Engineer: The target is the HMA domain-containing protein from a Verrucomicrobiota bacterium, and the binder is a nanobody.
Target sequence: MDDEAKNLSGAEEYVSLSIEITKPIDPKTEKNIREAVEKADGILDDSLHLTEKTITICYDPVRLGKDEVVNLLKQAGAEFDSVQADRAPLL
Starting nanobody, numbered sequentially from its first residue: QVQLVESGGGLVQAGGSLRLSCAASGSDITIFAAGWYRQAPGKQREVVATSISERTLKYADSVKGRFTISRDNDKNTVDLQMNNLKPEDTADYYCRAEIIVGDSPAEPYWGQGTQVTVSS

Co-folded model of the target and the binder:
Amino acid sequence: MDDEAKNLSGAEEYVSLSIEITKPIDPKTEKNIREAVEKADGILDDSLHLTEKTITICYDPVRLGKDEVVNLLKQAGAEFDSVQADRAPLL
Amino acid sequence: QVQLVESGGGLVQAGGSLRLSCAASGSDITIFAAGWYRQAPGKQREVVATSISERTLKYADSVKGRFTISRDNDKNTVDLQMNNLKPEDTADYYCRAEIIVGDSPAEPYWGQGTQVTVSS
Repeated sequence: MDDEAKNLSGAEEYVSLSIEITKPIDPKTEKNIREAVEKADGILDDSLHLTEKTITICYDPVRLGKDEVVNLLKQAGAEFDSVQADRAPLL
Repeated sequence: QVQLVESGGGLVQAGGSLRLSCAASGSDITIFAAGWYRQAPGKQREVVATSISERTLKYADSVKGRFTISRDNDKNTVDLQMNNLKPEDTADYYCRAEIIVGDSPAEPYWGQGTQVTVSS
């Protein structure tokens, strides 16, 4: 029953957003990012991927805007220069 | 350079099974979001299955319960297990994956496709 509330069956597209961070993420900031992402409506479940230099995440563009996702990450403590967003087709 | 290569297509009788595999080549890569698509002659390409993550999966209504998308991160593959195949499943099947190389942003790639023909 979790497929209707969180899945892609109702969305025609999703957005993959990557940001290049300027400061390595310490464990406290990582925890804050994961908690903020988990609480946000419109972030696709388990889509957060962290490397030493990038944060990559998927969201539903009907529920969230790019600026909202960027602000969510900034408020959680991410520091970054550039943002790259690609809309992915569901056909 | 990163490449996606599909394999596993072929001719199969209705009711049969096939397993498609999409292999991502390259050093220090991670498969992020990935999916399988299909295109029958004269039709638009349609999504069959999407894996946003290991646990966040989406299926087209026409394939739910018959097809399963899965990943093997050690082999850098995204597979589509197709069971109980029907003639209407006949199409070219394409893999699409967003690939992260090292610490770079994710970039989308398409495979060249593999043909599936289901005979009555």
Every structure and every binding effect we discuss is computed, not measured. The first mutation is S53R, in CDR2. How does it fare?

Analyst: It is expected to hurt, so the starting design remains the incumbent. The binder's Ser53 rests against the target's Asp46. In the model, Arg53 reaches further: its side chain hydrogen-bonds to the backbone of Asp46 and to His49, and it also packs on Ser47. That looks like a richer set of contacts, so the contacts alone don't explain the loss.

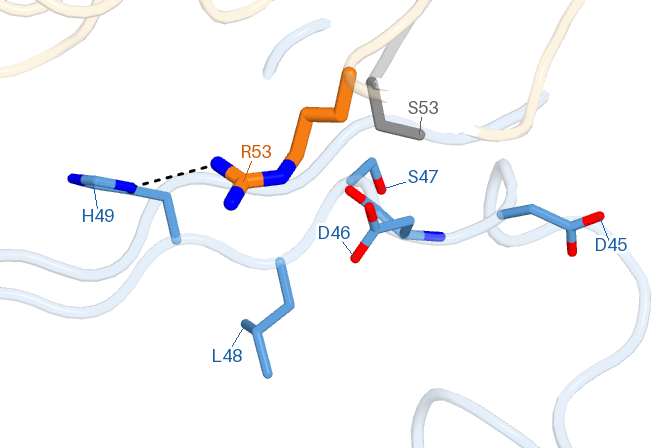
S53R in close-up, with the old side chain in gray, the new one in orange and target residues Asp45, Asp46, Ser47, Leu48 and His49 in blue. These views use one predicted model apiece and draw its polar contacts as dashes; a bond that most other predictions lack is treated as absent in the text.

Engineer: Next is S104G, in CDR3. What does removing that side chain do?

Analyst: S104G is predicted to be beneficial, and it becomes the incumbent. Ser104 only grazes the target's Thr54, and Gly104 does the same, so little is given up locally. The larger change is a shift of the whole binder. Its Ala33 now packs on the target's Leu90, and the backbone of its Glu54 hydrogen-bonds to Asp46, while Phe32 trades His49 for Ser16 and Ile52 lets go of Cys58. Glycine's small size and flexibility may make the new placement easier, but that is an inference.

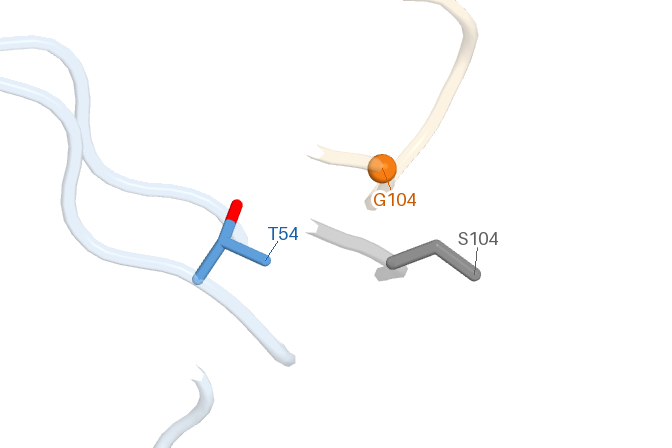
S104G in close-up, with target residue Thr54.

Engineer: With S104G in place, the neighbouring CDR3 residue is mutated: P105L. Is a larger greasy side chain any different there?

Analyst: Hardly. P105L is predicted to be neutral, and the incumbent is kept. Pro105 lightly touches the target's Ser18 and Thr54; Leu105 settles more firmly on Ser18. Elsewhere, the binder's Ser53 gains packing on Asp46 and Ser47, but Arg96 loses a hydrogen bond to the backbone of Pro89, and the backbones of Glu54 and Asp103 each lose one, to Asp46 and Thr54. These gains and losses may roughly cancel.

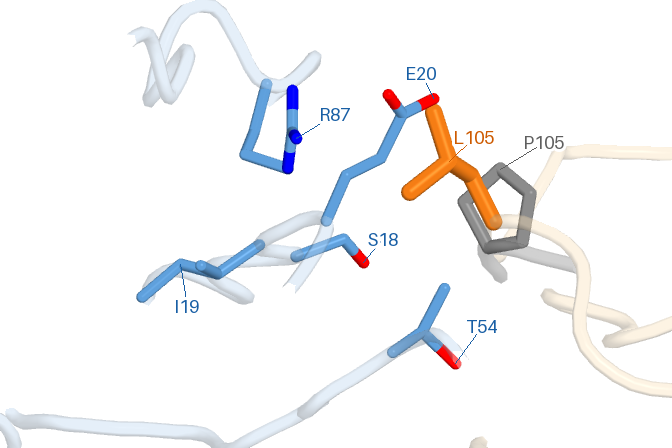
P105L in close-up, with target residues Ser18, Ile19, Glu20, Thr54 and Arg87.

Engineer: Back to position 53 in CDR2, now with an acid: S53D. What is the prediction?

Analyst: It is expected to reduce affinity by a large margin, so S104G alone is still carried forward. In the incumbent, Ser53 hydrogen-bonds to the target's Asp46. Asp53 stays close to that residue and to Ser47, but it sets one negative charge beside another. Repulsion is the likely reason for the drop. The binder's nearby Arg55 also loses its salt bridge with the target's Asp45.

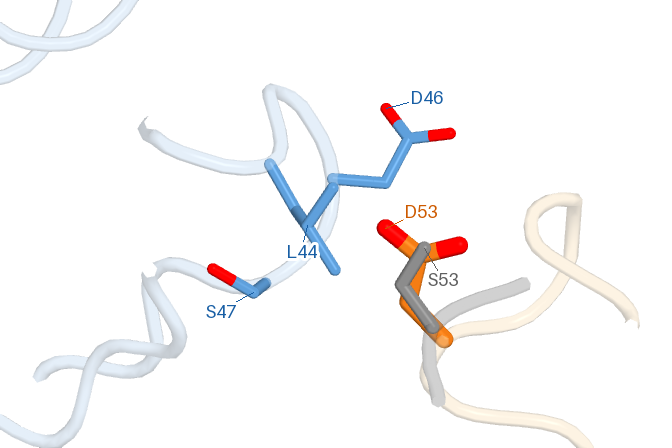
S53D in close-up, with target residues Leu44, Asp46 and Ser47.

Engineer: K58Y swaps a charged chain for an aromatic one near the end of CDR2. Does the target tolerate it?

Analyst: More than that: this variant is expected to enhance affinity, and S104G + K58Y is the new incumbent. Lys58 barely meets the target, near Gly10. Tyr58 packs on Ala5, Leu90 and Leu91, a largely nonpolar surface that probably suits an aromatic ring better than a charged chain. The pose also moves, bringing the binder's Phe32 back onto His49 and its Ala33 back onto Tyr14, so the ring may not deserve all the credit.

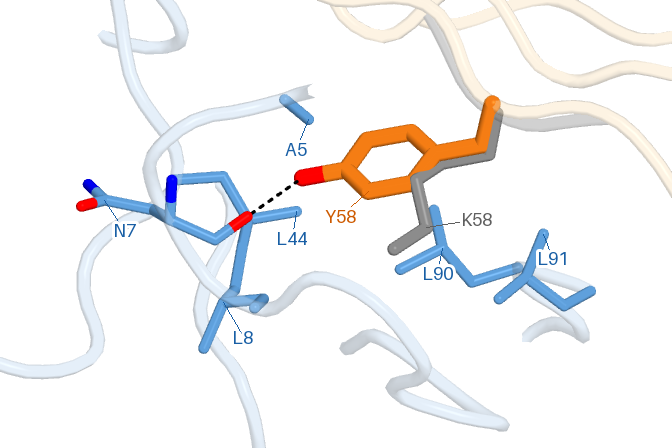
K58Y in close-up, the old binder laid onto the new pose, with target residues Ala5, Asn7, Leu8, Leu44, Leu90 and Leu91.

Engineer: Now I52A, also in CDR2. How much does trimming that side chain matter?

Analyst: It is predicted to be deleterious, and the incumbent stands. Ile52 is a hub, packing on the target's Tyr14, Leu44, Ser47, Cys58 and Leu90. Ala52 keeps only Tyr14. The simplest inference is that alanine is too small to fill the space. The binder's Thr50 also loses its contacts with Leu90, including a hydrogen bond to that residue's backbone, and new contacts from Ser53 don't make up the difference.

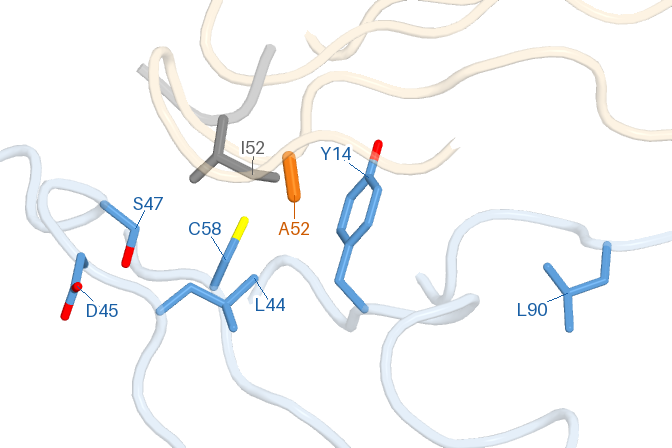
I52A in close-up, with target residues Tyr14, Leu44, Asp45, Ser47, Cys58 and Leu90.

Engineer: F32P changes an aromatic residue in CDR1 to proline. What happens?

Analyst: It is expected to hurt badly; the incumbent doesn't change. Phe32 lies across the target's Ser47, His49, Thr56, Ile57 and Cys58. With Pro32, the modelling no longer settles on a reliable placement of the binder, so there are no new contacts worth interpreting. Losing the broad aromatic face is a plausible cause.

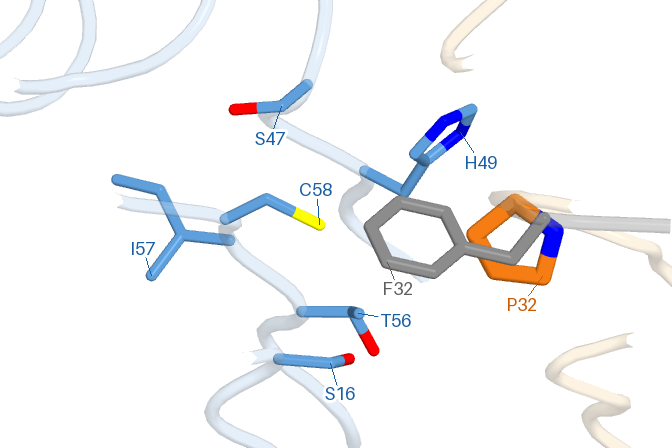
F32P in close-up, with target residues Ser16, Ser47, His49, Thr56, Ile57 and Cys58.

Engineer: Position 53 again, this time with no side chain at all: S53G?

Analyst: A large loss is predicted, and the S104G + K58Y design is retained. Ser53 packs on the target's Asp46, whereas Gly53 keeps no lasting contact with the target. The binder shifts too: its Ala33 leaves Tyr14, its Val47 leaves Pro89, and its Thr50 gives up the hydrogen bond to the backbone of Leu90. The missing side chain probably contributes, though the shift makes its share hard to judge.

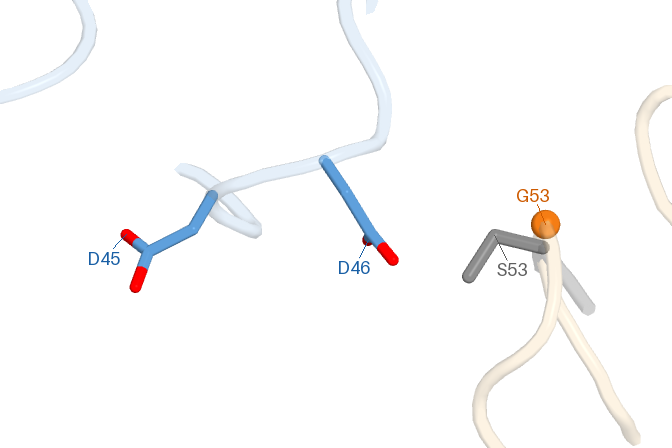
S53G in close-up, with target residues Asp45 and Asp46.

Engineer: F32I keeps position 32 greasy but removes the ring. Is that enough?

Analyst: No, F32I is predicted to be strongly deleterious, and the incumbent is unchanged. Of the five target residues Phe32 covers, Ile32 holds only His49 and Thr56; Ser47, Ile57 and Cys58 are lost. A hydrophobic side chain alone therefore doesn't seem to suffice, and the inference is that the breadth of the aromatic ring matters. Nearby, the binder's Ile52 loses Ser47 and its Ser53 loses Asp46.

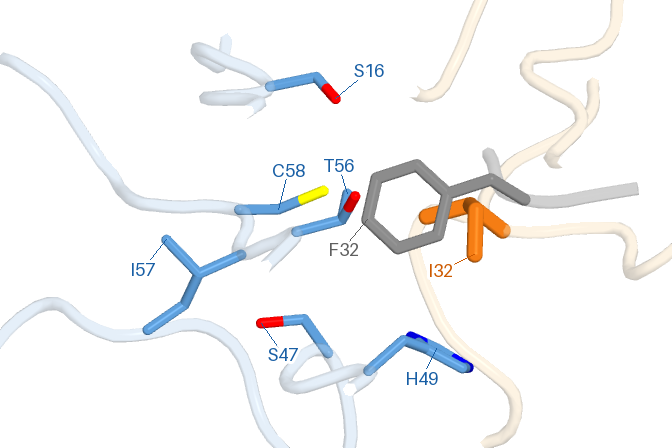
F32I in close-up, with target residues Ser16, Ser47, His49, Thr56, Ile57 and Cys58.

Engineer: What about a large aromatic at position 53, with S53Y?

Analyst: It is expected to reduce affinity, so serine stays. Tyr53 trades Ser53's packing on the target's Asp46 for packing on Ser47 and a hydrogen bond to His49. The binder shifts as well: its Leu57 gains Tyr14 and Leu44, but its Phe32 loses His49 and its Ala33 loses Tyr14. A likely reading is that the bulk of tyrosine disturbs better-placed neighbours.

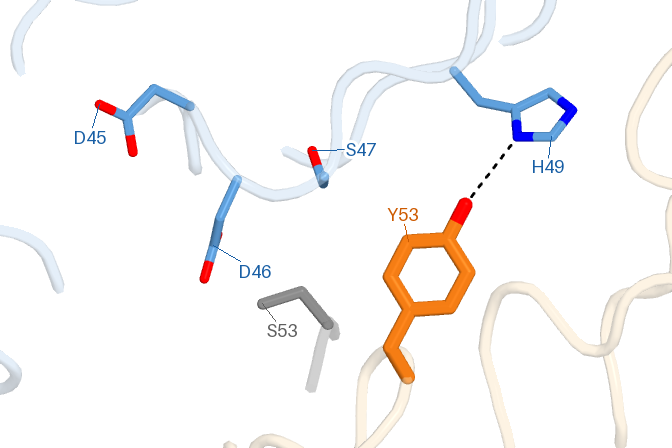
S53Y in close-up, with target residues Asp45, Asp46, Ser47 and His49.

Engineer: Y58R puts a positive charge back at position 58. Does arginine do any better than lysine did?

Analyst: This test is against the tyrosine incumbent, and there the variant is predicted to be deleterious; Tyr58 stays. Arg58 forms a salt bridge with the target's Glu12 but gives up the packing on Ala5, Leu90 and Leu91. The binder's Thr50 lets go of Leu90 as well. The new ion pair apparently doesn't repay the lost nonpolar contact, which agrees with the gain seen for K58Y.

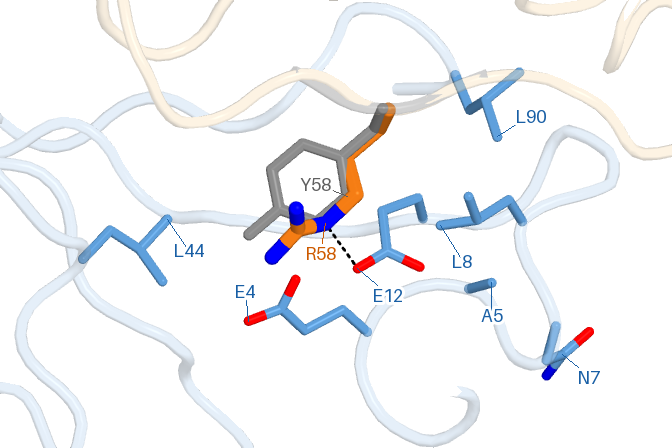
Y58R in close-up, with target residues Glu4, Ala5, Asn7, Leu8, Glu12, Leu44 and Leu90.

Engineer: R96N is at the start of CDR3. What does it cost or gain?

Analyst: It costs: R96N is expected to hurt, and the incumbent holds. Arg96 forms a salt bridge with the target's Asp86, while the shorter, uncharged Asn96 just brushes Leu90. The loss of that charge pairing is the probable cause. The pose shifts too, and the binder's Ala33, Tyr37 and Val47 lose their packing on Tyr14 and Pro89, despite new hydrogen bonds from Tyr37, Ser53 and Arg55.

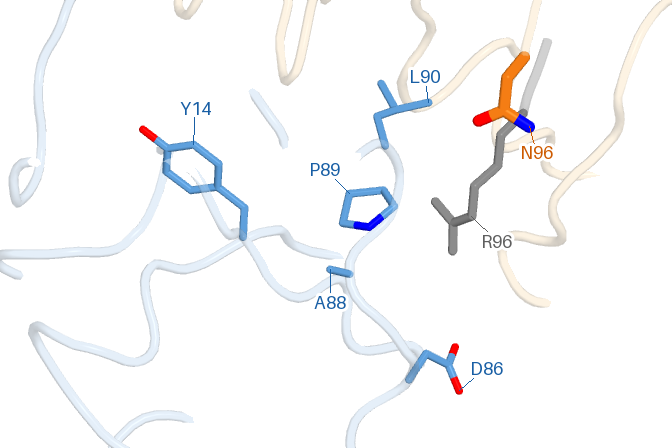
R96N in close-up, with target residues Tyr14, Asp86, Ala88, Pro89 and Leu90.

Engineer: D103G strips an acidic side chain from CDR3. What is the effect?

Analyst: D103G is predicted to be beneficial, making S104G + K58Y + D103G the incumbent. Asp103 packs on the target's Thr51, Glu52 and Lys53, with its negative charge close to that of Glu52. Gly103 drops the packing but keeps the backbone hydrogen bonds to Thr51 and Thr54, and the backbone of the binder's Gly102 adds one to Lys53. Relief from like-charge repulsion is a reasonable inference.

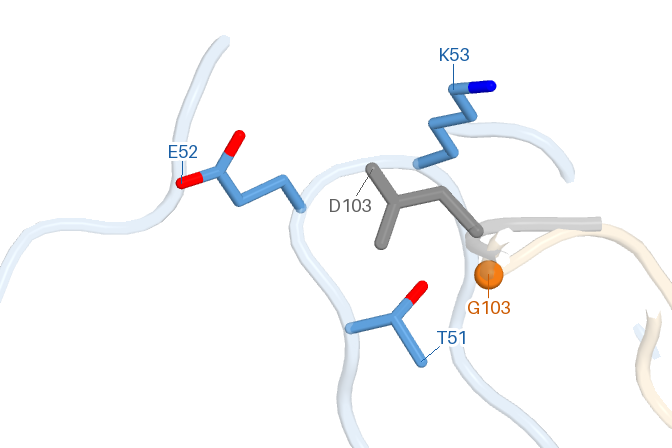
D103G in close-up, with target residues Thr51, Glu52 and Lys53.

Engineer: On that new background, R96S tests position 96 again. Does it matter as much?

Analyst: It does: a large loss in affinity is expected, and Arg96 is kept. In this incumbent Arg96 makes only light contact with the target's Tyr14 and Ala88, and Ser96 makes no lasting contact. The binder shifts, and its Ala33, Tyr37 and Val47 again lose Tyr14 and Pro89. Arg96's own contacts look too slight to account for so large a drop, so the explanation remains open.

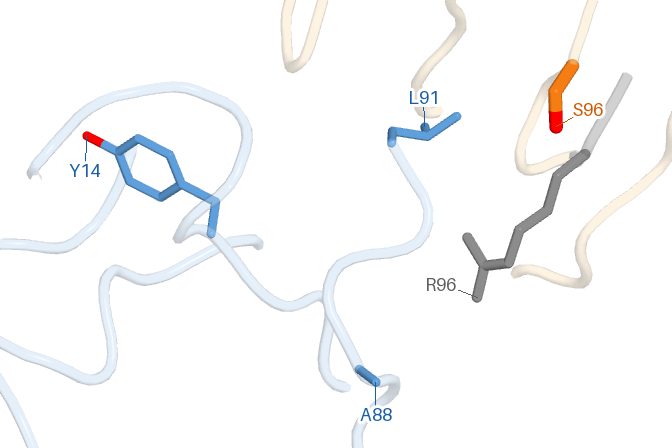
R96S in close-up, with target residues Tyr14, Ala88 and Leu91.

Engineer: I52F goes the opposite way from the alanine mutation, adding bulk. Is it better filled?

Analyst: No, it is expected to hurt severely, and Ile52 stays. Phe52 packs on the target's Tyr14 and Leu44 but loses Ser47, Cys58 and Leu90. The pose changes, and the binder's Ala33, Val47 and Thr50 all lose contacts. Phenylalanine is probably too large here, just as alanine appears too small.

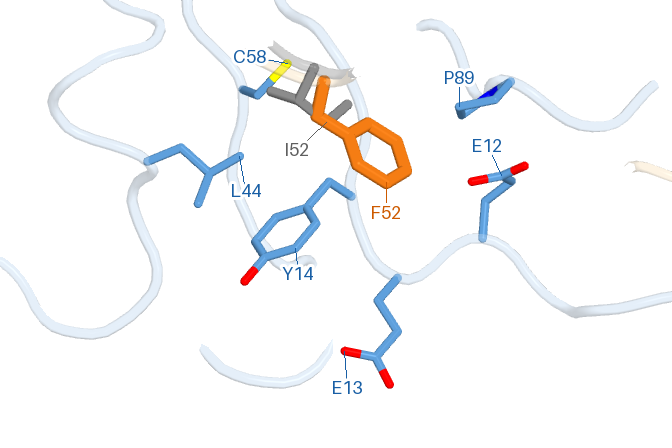
I52F in close-up, the old binder laid onto the new pose, with target residues Glu12, Glu13, Tyr14, Leu44, Cys58 and Pro89.

Engineer: T56K, in CDR2, places a positive charge near the target's acidic residues. Does it help?

Analyst: The variant is predicted to be neutral, so the incumbent is carried on. The binder's Thr56 packs on the target's Asp45 and hydrogen-bonds to its backbone. Lys56 keeps the packing but not the hydrogen bond. Attraction between opposite charges may offset that loss.

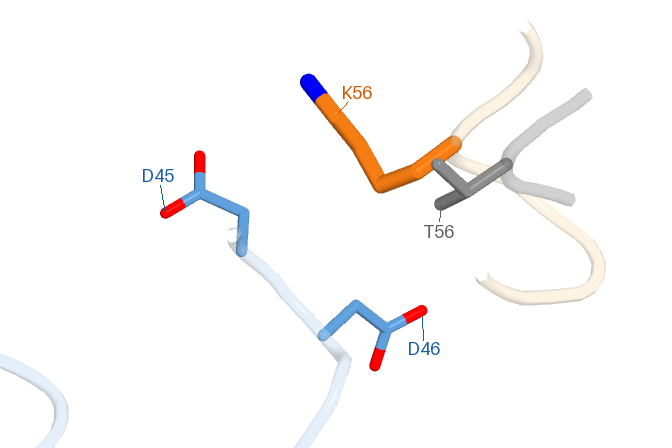
T56K in close-up, with target residues Asp45 and Asp46.

Engineer: E98L replaces an acid in CDR3 with a greasy chain. What follows?

Analyst: Affinity is expected to fall sharply, and Glu98 remains. Glu98 hydrogen-bonds to the target's Tyr14 and Ser16; Leu98 only skims Ser16 and Leu90. Leucine's side chain cannot hydrogen-bond, which likely explains part of the loss. The pose also shifts, taking the binder's Tyr37 and Val47 off Pro89.

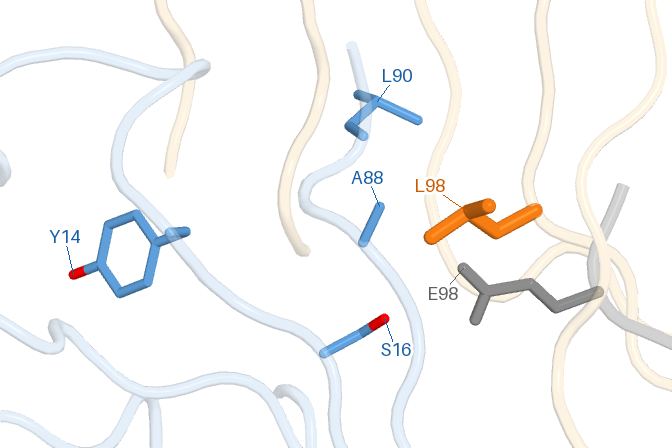
E98L in close-up, with target residues Tyr14, Ser16, Ala88 and Leu90.

Engineer: And T50H, at the start of CDR2?

Analyst: T50H is predicted to be strongly deleterious, and the incumbent stays in place. Thr50 packs on the target's Leu90 and hydrogen-bonds to its backbone. His50 turns to the backbones of Ala11 and Glu12 and packs on Tyr14 instead. Meanwhile, the binder's Val47 loses Pro89 and Leu91, and its Ile52 loses Leu90. The larger histidine probably displaces this nonpolar packing.

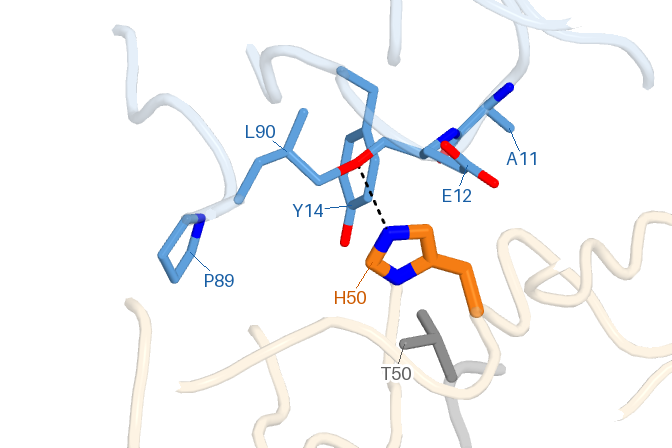
T50H in close-up, with target residues Ala11, Glu12, Tyr14, Pro89 and Leu90.

Engineer: Which design is the overall best, then?

Analyst: It is the starting nanobody with S104G + K58Y + D103G, predicted to bind far better than the start.
Final nanobody: QVQLVESGGGLVQAGGSLRLSCAASGSDITIFAAGWYRQAPGKQREVVATSISERTLYYADSVKGRFTISRDNDKNTVDLQMNNLKPEDTADYYCRAEIIVGGGPAEPYWGQGTQVTVSS

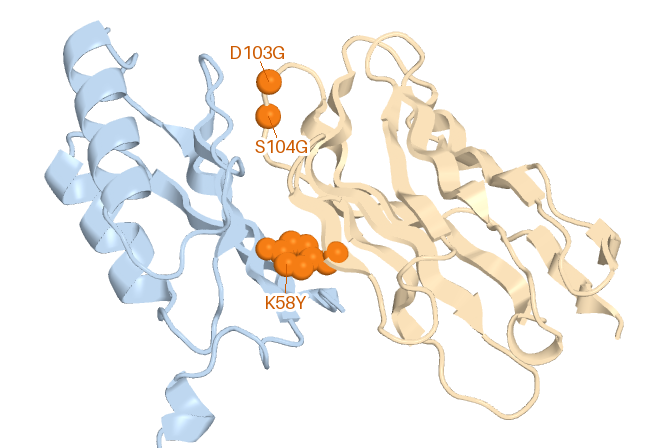
The whole final complex, with the target in pale blue, the binder in pale orange and the side chains that differ from the start as orange spheres.

Engineer: So what does this target want from a binder?

Analyst: The predictions favor a snug, mostly nonpolar centre. Position 32 wants a broad aromatic: phenylalanine covers the target from Ser47 to Cys58, and neither isoleucine nor proline replaces it. Position 52 wants the intermediate size of isoleucine, as both alanine and phenylalanine lose. Position 58 favors tyrosine over lysine or arginine, beside Leu90 and Leu91. Position 50 favors a compact threonine that can hold Leu90; histidine does not.

Around that centre, polarity has to be placed with care. Serine is the best residue tried at position 53, near Asp46: aspartate and glycine do very badly, and arginine and tyrosine also lose despite making new contacts. Glutamate at 98 suits Tyr14 and Ser16. Arginine at 96 is worth keeping, although its contacts don't fully show why. Position 56 accepts threonine or lysine, and position 105 accepts proline or leucine.

In the CDR3 loop, glycine is favored at both 103 and 104, where the backbone hydrogen-bonds to the target's Thr51 and Thr54. Avoid acids facing Glu52 or Asp46, and avoid trading nonpolar packing on Leu90 for a new polar contact. Several variants also shift the whole pose, so those single-residue lessons remain tentative.